The target was a DUF1127 domain-containing protein from Rhodobacterales.

Target sequence: MAYLATRHAPSLSFAERLGEMKSHLTAAIKARRVYQRTFDELNSLSDRELADLGIARSNLRNIALEAAYGRYA

Starting nanobody, numbered sequentially along the chain: QVQLQESGGGLVQAGGSLRLSCAASGRTDGIAYMGWFRKAPGKEREFVAAIFLKVGLPYYADSVKGRFAFSRDNAKNTVYLQMNSLKPEDTAVYYCVAKDPSRDGSSDGPRNKYWGQGTQVTVSS

Folding the sequences together gives this model.
């Protein structure tokens, strides 16, 4: 006898997809800001200071990518 | 114009752990990174780890990556280096460093890098 108050709800799947799209967009914006801030801070160091830390200036992009996105580039 | 106080060194058996701390005082608002270098007898001073303060990014030498971890105090003028899985080759005097790229137009100036007095870490086998 129980009835479901549930409608056929393609919108449940649609709402889940919309929430996932918003979550991915927010994460992408945050990751881009992490990348840019990391690159700018490291790039402001002199070549000598980077060498003291064992960092090649040519590797700054990779370091900033790892900071922003992890190792899945 | 920045004073650094290290602590946390000592003697530990291989495989053990220590936590170094470094408290910065004075004019700390311009510091770009804080970190550690180490000097073992007969070796050149080598970079260990640093944290870039504006972004909060830790960076590690390959020889310690995965074993050492940075953290910061809520007071933000103190950093910690947790050293795990210590090996005899980690034996050294550990120096805290802070880099302040001041307005002299050069980030390379000696006045822009401050060193602590060092704390001995000894790892016995």
């Amino acid at each position: 006898m129980a009835y479901l108050a549930t409608r056929h709800a393609p919108s449940l799947s649609f709402a889940e997809r919309l929430g996932e799209m918003k979550s991915h967009l927010t994460a992408a914006i945050k990751a881009r800001r992490v990348y840019q801030r990391t690159f700018d801070e490291l790039n402001s160091l002199s070549d000598r200071e980077l060498a003291d830390l064992g960092i090649a200036r040519s590797n700054l992009r990779n370091i900033a990518l790892e900071a922003a996105y992890g190792r899945y580039a | 114009q920045v004073q650094l106080q290290e602590s946390g060194g000592g003697l530990v058996q291989a495989g053990g752990s220590l936590r170094l701390s470094c408290a910065a005082s004075g004019r700390t608002d311009g510091i770009a990174y804080m970190g550690w270098f180490r000097k073992a007898p007969g070796k050149e001073r080598e970079f260990v780890a640093a944290i870039f303060l504006k972004v909060g990014l830790p960076y590690y030498a390959d020889s310690v990556k995965g074993r050492f971890a940075f953290s910061r105090d809520n007071a933000k003028n103190t950093v910690y280096l947790q050293m795990n899985s210590l090996k005899p080759e980690d034996t050294a005097v550990y120096y805290c460093v802070a880099k302040d790229p001041s307005r002299d137009g050069s980030s390379d100036g000696p006045r822009n890098k401050y060193w602590g007095q060092g704390t001995q870490v000894t790892v016995s086998s």

Every structure and outcome here reflects how a computer prediction saw the interface, and none was measured at the bench.

## Mutant 1: positions 55, 107 and 108

The starting nanobody, as parent, received Val55 to Trp in CDR2, plus Ser107 to Glu and Asp108 to Glu in CDR3. Val55 had rested against target Arg37, while Ser107 grazed target Ser46 and Asp108 hydrogen-bonded to it.

The combination was predicted to destabilize the complex. The mutant could not be placed reliably on the target. Tryptophan may have been too bulky for the valine's spot, but no change was tested alone.

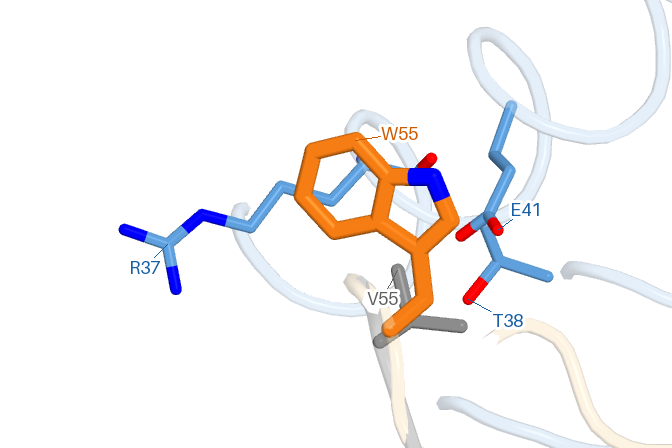
Val55 to Trp, laid onto the parent's pose near target Arg37, Thr38 and Glu41, with the old side chain gray, the new one orange and target residues blue. These views use one predicted model apiece and draw its polar contacts as dashes; a bond that most other predictions lack is treated as absent in the text.

## Mutant 2: position 59

Binder Tyr59, in CDR2, was changed to Glu. Its ring had lain against target Ile55 and Ile63.

Predicted binding diminished, and no dependable binding arrangement emerged. Isoleucines offer only hydrocarbon, so replacing a ring with a carboxylate probably removed nonpolar contact and left a charge without a partner.

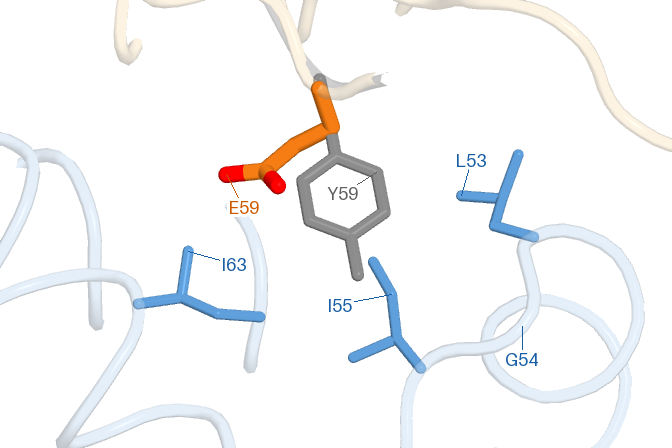
Tyr59 to Glu, laid onto the parent's pose near target Leu53, Ile55 and Ile63.

## Mutant 3: positions 52 and 57

Two CDR2 changes came together, Phe52 to Tyr and Leu57 to Val. Phe52 had sat against target Leu42 and Leu53, and Leu57 against target Ala67.

The pair was predicted to diminish binding, with the nanobody's position left uncertain. A hydroxyl could be costly to bury among leucines, and valine has less reach than leucine; either might have been responsible.

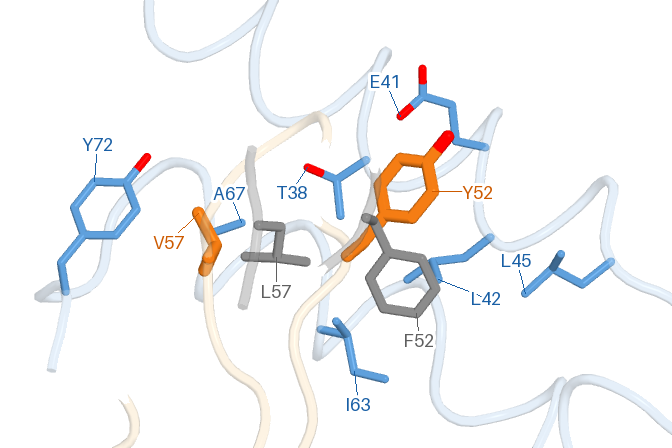
Phe52 to Tyr and Leu57 to Val, with target Leu42, Leu45, Ile63 and Ala67.

## Mutant 4: positions 52 and 108

Binder Phe52, the ring touching target Leu42 and Leu53, became Asp. Binder Asp108, which hydrogen-bonded to target Ser46, became Asn.

These changes were predicted to destabilize the complex, and no trustworthy pose was found. Asparagine can still hydrogen-bond, so the likelier cause was a small, charged residue facing the leucines, though the two effects were not separated.

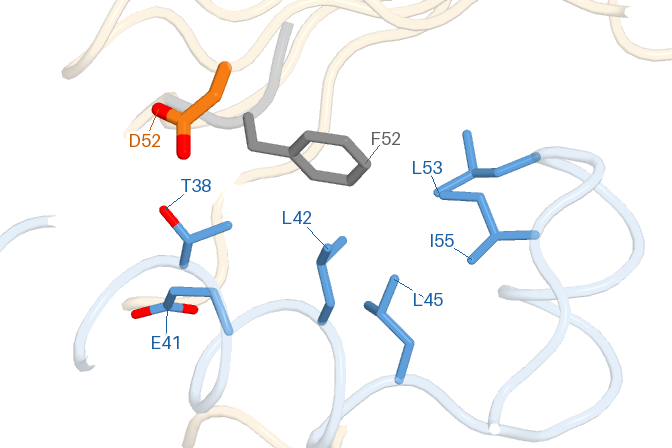
Phe52 to Asp, with target Leu42, Leu45 and Leu53.

## Mutant 5: positions 33 and 52

This mutant paired Tyr33 to Trp in CDR1 with Phe52 to Arg. Tyr33 had hydrogen-bonded to target Glu49 and leaned on both it and Leu53, which Phe52 also touched along with Leu42.

The prediction was for diminished binding, without a settled pose. Tryptophan lacks the tyrosine hydroxyl, and arginine would bring charge to a nonpolar patch. Either or both could have mattered.

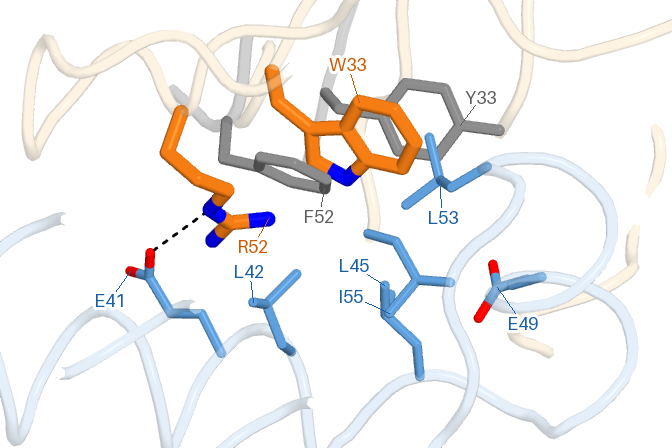
Phe52 to Arg and Tyr33 to Trp, with target Leu42, Glu49 and Leu53.

## Mutant 6: position 54

The only change was Lys54 to His in CDR2. The lysine had lain along target Glu41.

Histidine was predicted to destabilize the complex, and the docking became uncertain. Shorter and mostly uncharged, it was probably a poorer neighbor for the glutamate than a long, positive side chain.

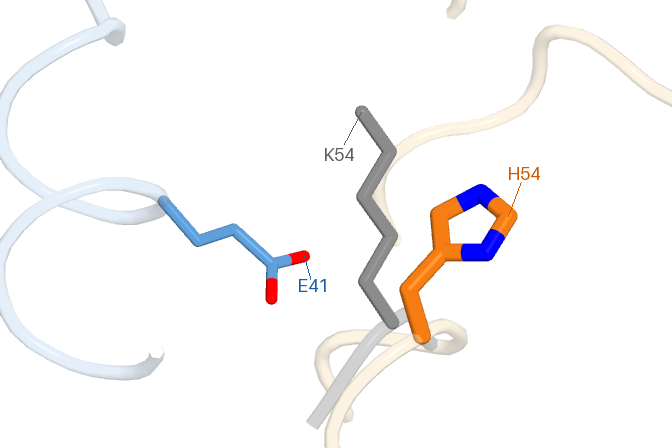
Lys54 to His, laid onto the parent's pose near target Glu41.

## Mutant 7: position 107

Binder Ser107, in marginal contact with target Ser46, was changed to Gln.

Predicted binding stayed about level, and the parent was kept. Glutamine brushed target Ser44, Leu45 and Ser46 without a firm hold, suggesting a peripheral position where extra length added little.

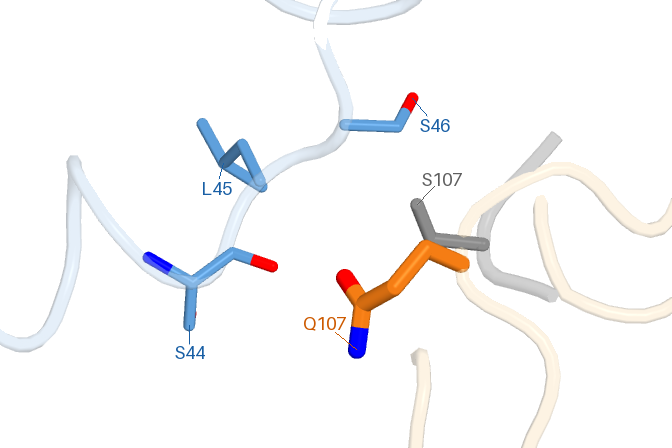
Ser107 to Gln, with target Ser44, Leu45 and Ser46.

## Mutant 8: positions 32, 109 and 110

Ala32 to Gln in CDR1 accompanied Gly109 to Ser and Pro110 to Asp in CDR3. Ala32 had only just reached target Glu41, and the other two had no consistent target contact.

The trio was predicted to boost binding greatly, and this mutant became the parent. Gln32 lay against target Glu41 and hydrogen-bonded to Ser44. Ser109 skimmed target Arg48, Glu49 and Asp52, while Asp110 found no lasting partner. Elsewhere, binder Phe52 gained contact with target Glu41 and Leu45, binder Val55 gained Glu41, and binder Leu57 lost its hold on Ala67.

A longer, neutral amide reaching the polar side of a target helix was a plausible explanation. However, replacing glycine and proline could also have reshaped CDR3, so the credit stayed with the group.

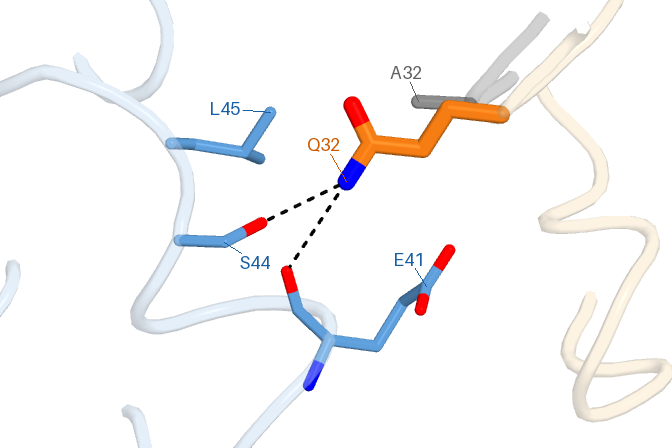
Ala32 to Gln, with target Glu41, Ser44 and Leu45.

## Mutant 9: positions 32, 55 and 59

The new parent received Gln32 to Asp, Val55 to Ile and Tyr59 to Phe. Gln32 had engaged target Glu41 and Ser44, Val55 had touched Arg37 and Glu41, and Tyr59 had covered Ile55 and Ile63.

Together they were predicted to destabilize the complex severely. Asp32 put its negative charge close to target Glu41 and lacked the hydrogen bond to Ser44. Ile55 of the binder met target Arg37 and Thr38, while Phe59 kept both target isoleucines and added Leu42. With those contacts looking reasonable, charge repulsion was the leading suspect, although it was not isolated.

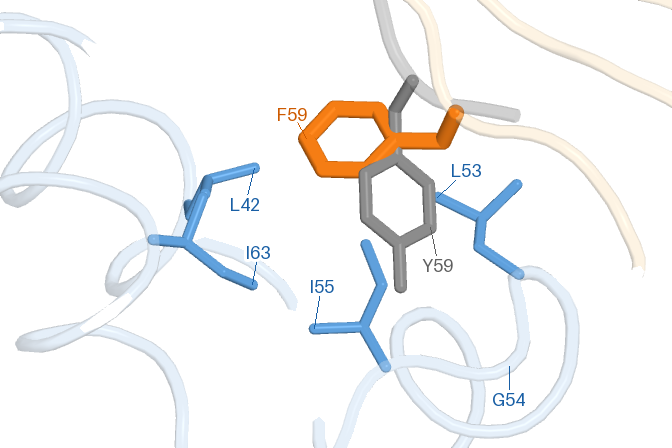
Tyr59 to Phe, with target Leu42, Ile55 and Ile63.

## Mutant 10: position 52

Binder Phe52 was changed to Trp. In this parent it nestled against target Glu41, Leu42 and Leu45.

Predicted binding diminished sharply, and no credible pose remained. Since tryptophan is also aromatic and largely nonpolar, the site appeared to select for size and shape as well as hydrophobicity.

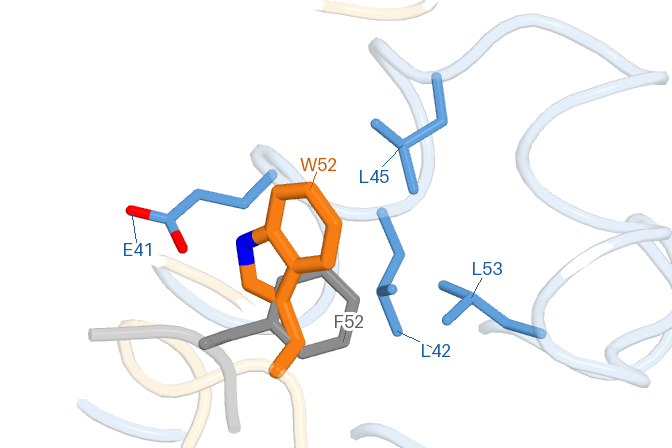
Phe52 to Trp, with target Glu41, Leu42, Leu45 and Leu53.

## Mutant 11: positions 33 and 57

Tyr33 to Arg was combined with Leu57 to Ala. In the parent, Tyr33 contacted target Leu53 and Leu57 contacted target Thr38.

The result was a large predicted destabilization, with no well-defined placement. Arginine might have paired with nearby target Glu49, but nothing showed that it did. Losing the tyrosine ring, shortening the leucine, or both probably cost nonpolar contact.

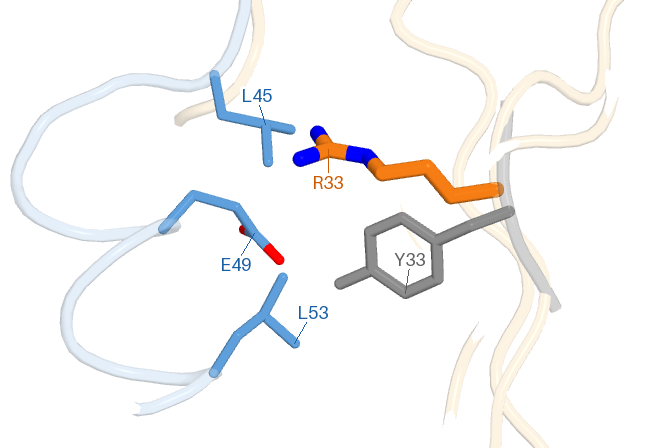
Tyr33 to Arg, laid onto the parent's pose near target Leu45, Glu49 and Leu53.

## Mutant 12: positions 52, 57 and 99

The changes were Phe52 to Asn, Leu57 to Thr and, in CDR3, Lys99 to Asp. Phe52 had touched target Glu41, Leu42 and Leu45, Leu57 had met Thr38, and Lys99 had formed a salt bridge with Glu49.

This set was predicted to diminish binding heavily and gave no reliable pose. Two nonpolar residues became smaller and polar, and the charge facing Glu49 was reversed. Their shares of the loss could not be told apart.

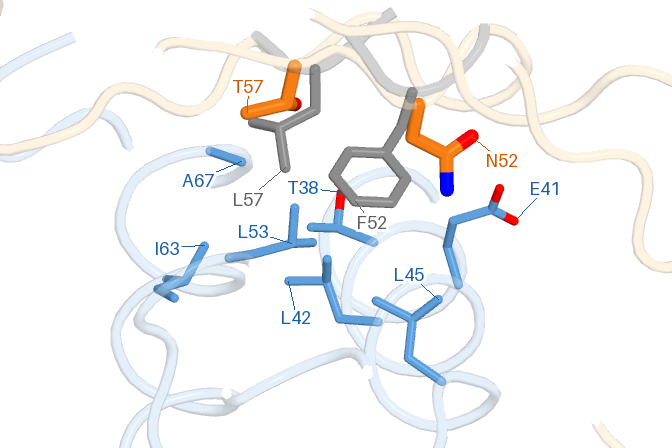
Phe52 to Asn and Leu57 to Thr, laid onto the parent's pose near target Thr38, Leu42, Leu45 and Leu53.

## Mutant 13: position 32

Binder Gln32, which lay against target Glu41 and hydrogen-bonded to Ser44, was changed to His.

The complex was predicted to be destabilized. His32 hydrogen-bonded to target Glu41 and touched Leu45, and binder Lys54 gained contact with Glu41, but the bond to Ser44 was gone. The flexible glutamine amide may have spanned Glu41 and Ser44 better than a rigid ring could.

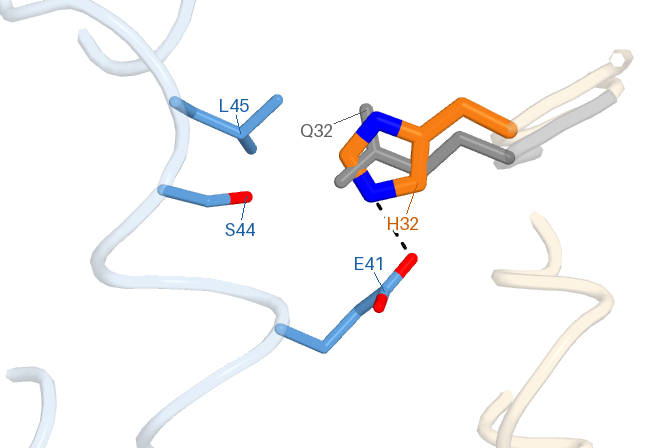
Gln32 to His, with target Glu41, Ser44 and Leu45.

## Mutant 14: position 108

Binder Asp108 became Gln. In this parent, the aspartate only grazed target Arg48.

The change was predicted to leave stability roughly unchanged and was not carried forward. Gln108 lightly touched target Ser46, and binder Lys99 no longer lay snugly against Glu49. A negative charge at position 108 seemed dispensable in this parent.

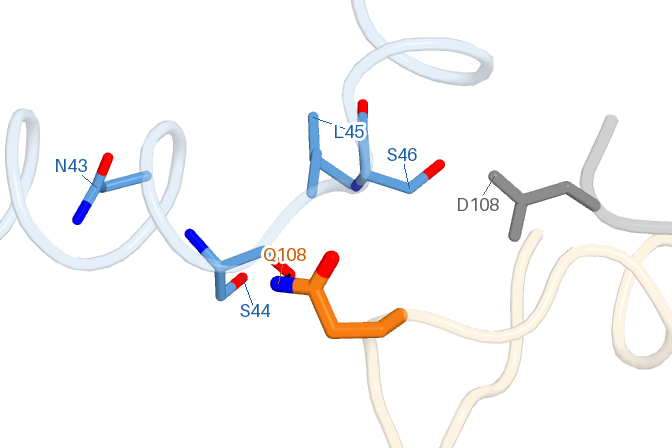
Asp108 to Gln, with the parent laid onto the new pose near target Ser44, Leu45 and Ser46.

## Mutant 15: position 54

Binder Lys54, by now in only faint contact with target Glu41, was changed to Arg.

Arginine was predicted to boost binding, making this mutant the parent. Arg54 lay along target Glu41, formed a salt bridge with it, and made a backbone hydrogen bond with target Arg37. Its long reach and broad, charged tip probably engaged the glutamate better than lysine, consistent with the earlier loss with histidine.

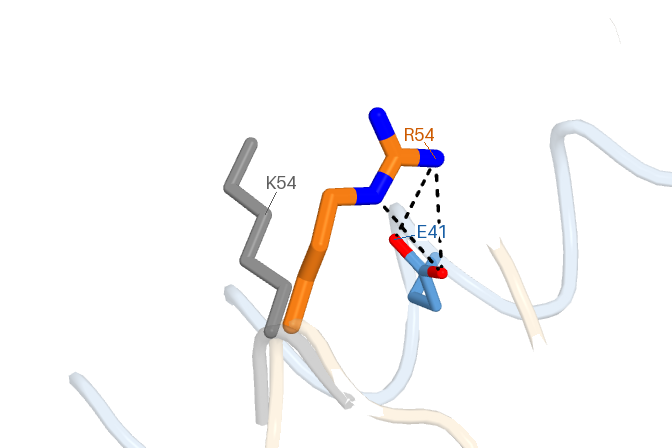
Lys54 to Arg, with target Glu41.

## Mutant 16: positions 56 and 101

Gly56 to Asp in CDR2 was paired with Pro101 to Tyr in CDR3. Neither original residue had made persistent contact with the target.

The pair was predicted to stabilize the complex, and both changes were carried into the next parent. Tyr101 rested against target Glu41 and hydrogen-bonded to it, while Asp56 still had no regular target partner. Binder Phe37 gained contact with target Leu53, but Arg54 lost its close contact and salt bridge with Glu41.

Tyrosine seemed to take over at the glutamate, offering a ring for its stem and a hydroxyl for its carboxylate. An indirect contribution from Asp56 could not be excluded.

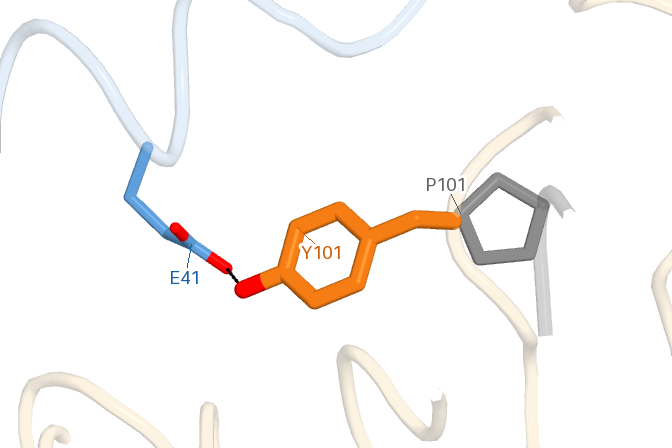
Pro101 to Tyr, with target Glu41.

## Mutant 17: position 57

Binder Leu57 was changed to Phe. The leucine had loosely bordered target Thr38, Leu42, Ile63 and Ala67.

Binding was predicted to be essentially unaltered, so the parent stayed. Phe57 made fuller contact with target Thr38, Ile63 and Ala67. The contacts did not explain why this brought no gain.

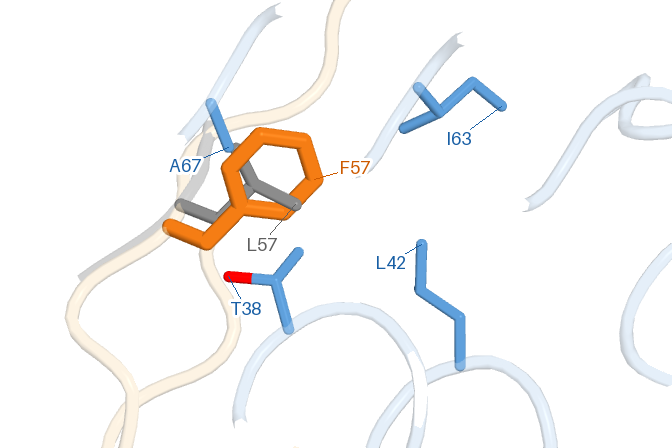
Leu57 to Phe, with target Thr38, Leu42, Ile63 and Ala67.

## The resulting design

Mutant 16 was the best overall, with a confidently modelled interface and far stronger predicted binding than the start. It carried Ala32 to Gln, Lys54 to Arg, Gly56 to Asp, Pro101 to Tyr, Gly109 to Ser and Pro110 to Asp.

Final sequence: QVQLQESGGGLVQAGGSLRLSCAASGRTDGIQYMGWFRKAPGKEREFVAAIFLRVDLPYYADSVKGRFAFSRDNAKNTVYLQMNSLKPEDTAVYYCVAKDYSRDGSSDSDRNKYWGQGTQVTVSS

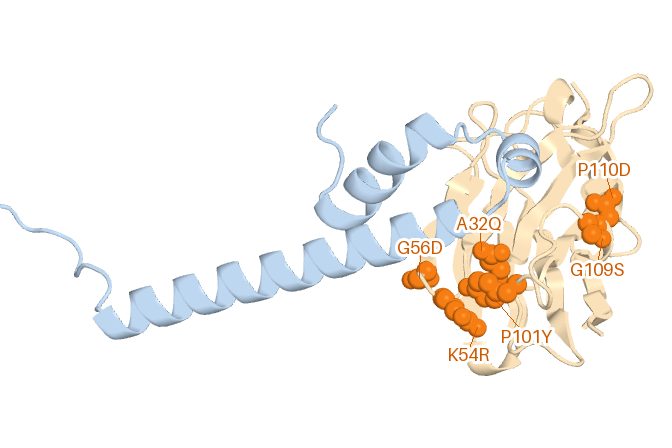
The whole final complex, with the target pale blue, the binder pale orange and side chains that differ from the start as orange spheres.

## What the target wanted

The predictions favored aromatic cover for the target's nonpolar patch. Binder Phe52 met target Leu42, Leu45 and Leu53, binder Tyr33, Phe37 and Phe47 gathered around Leu53, and binder Tyr59 covered target Ile55 and Ile63. Every mutant replacing Phe52 lost predicted binding, though only tryptophan was tested alone.

Around the acidic residues, the predictions favored hydrogen-bond donors and positive charge. Binder Gln32 bonded to target Glu41 and Ser44, Tyr101 bonded to Glu41, and Val55 sat against Arg37 and Glu41. Arginine was preferred at binder position 54, although its salt bridge did not persist. Binder Lys99 lay against target Leu45 and Glu49, and Lys113 paired with target Asp52.

Binder positions 57, 107 and 108 each accepted a larger residue without predicted gain, even though Asp108 bonded to target Ser46 in the final model. The predictions argued against tryptophan at binder position 52, glutamate at 59 and histidine at 32 or 54. Less certainly, because these changes came in combinations, they also disfavored polar residues at 52, replacing Tyr33, shrinking Leu57, and negative charges facing target Glu41 or Glu49.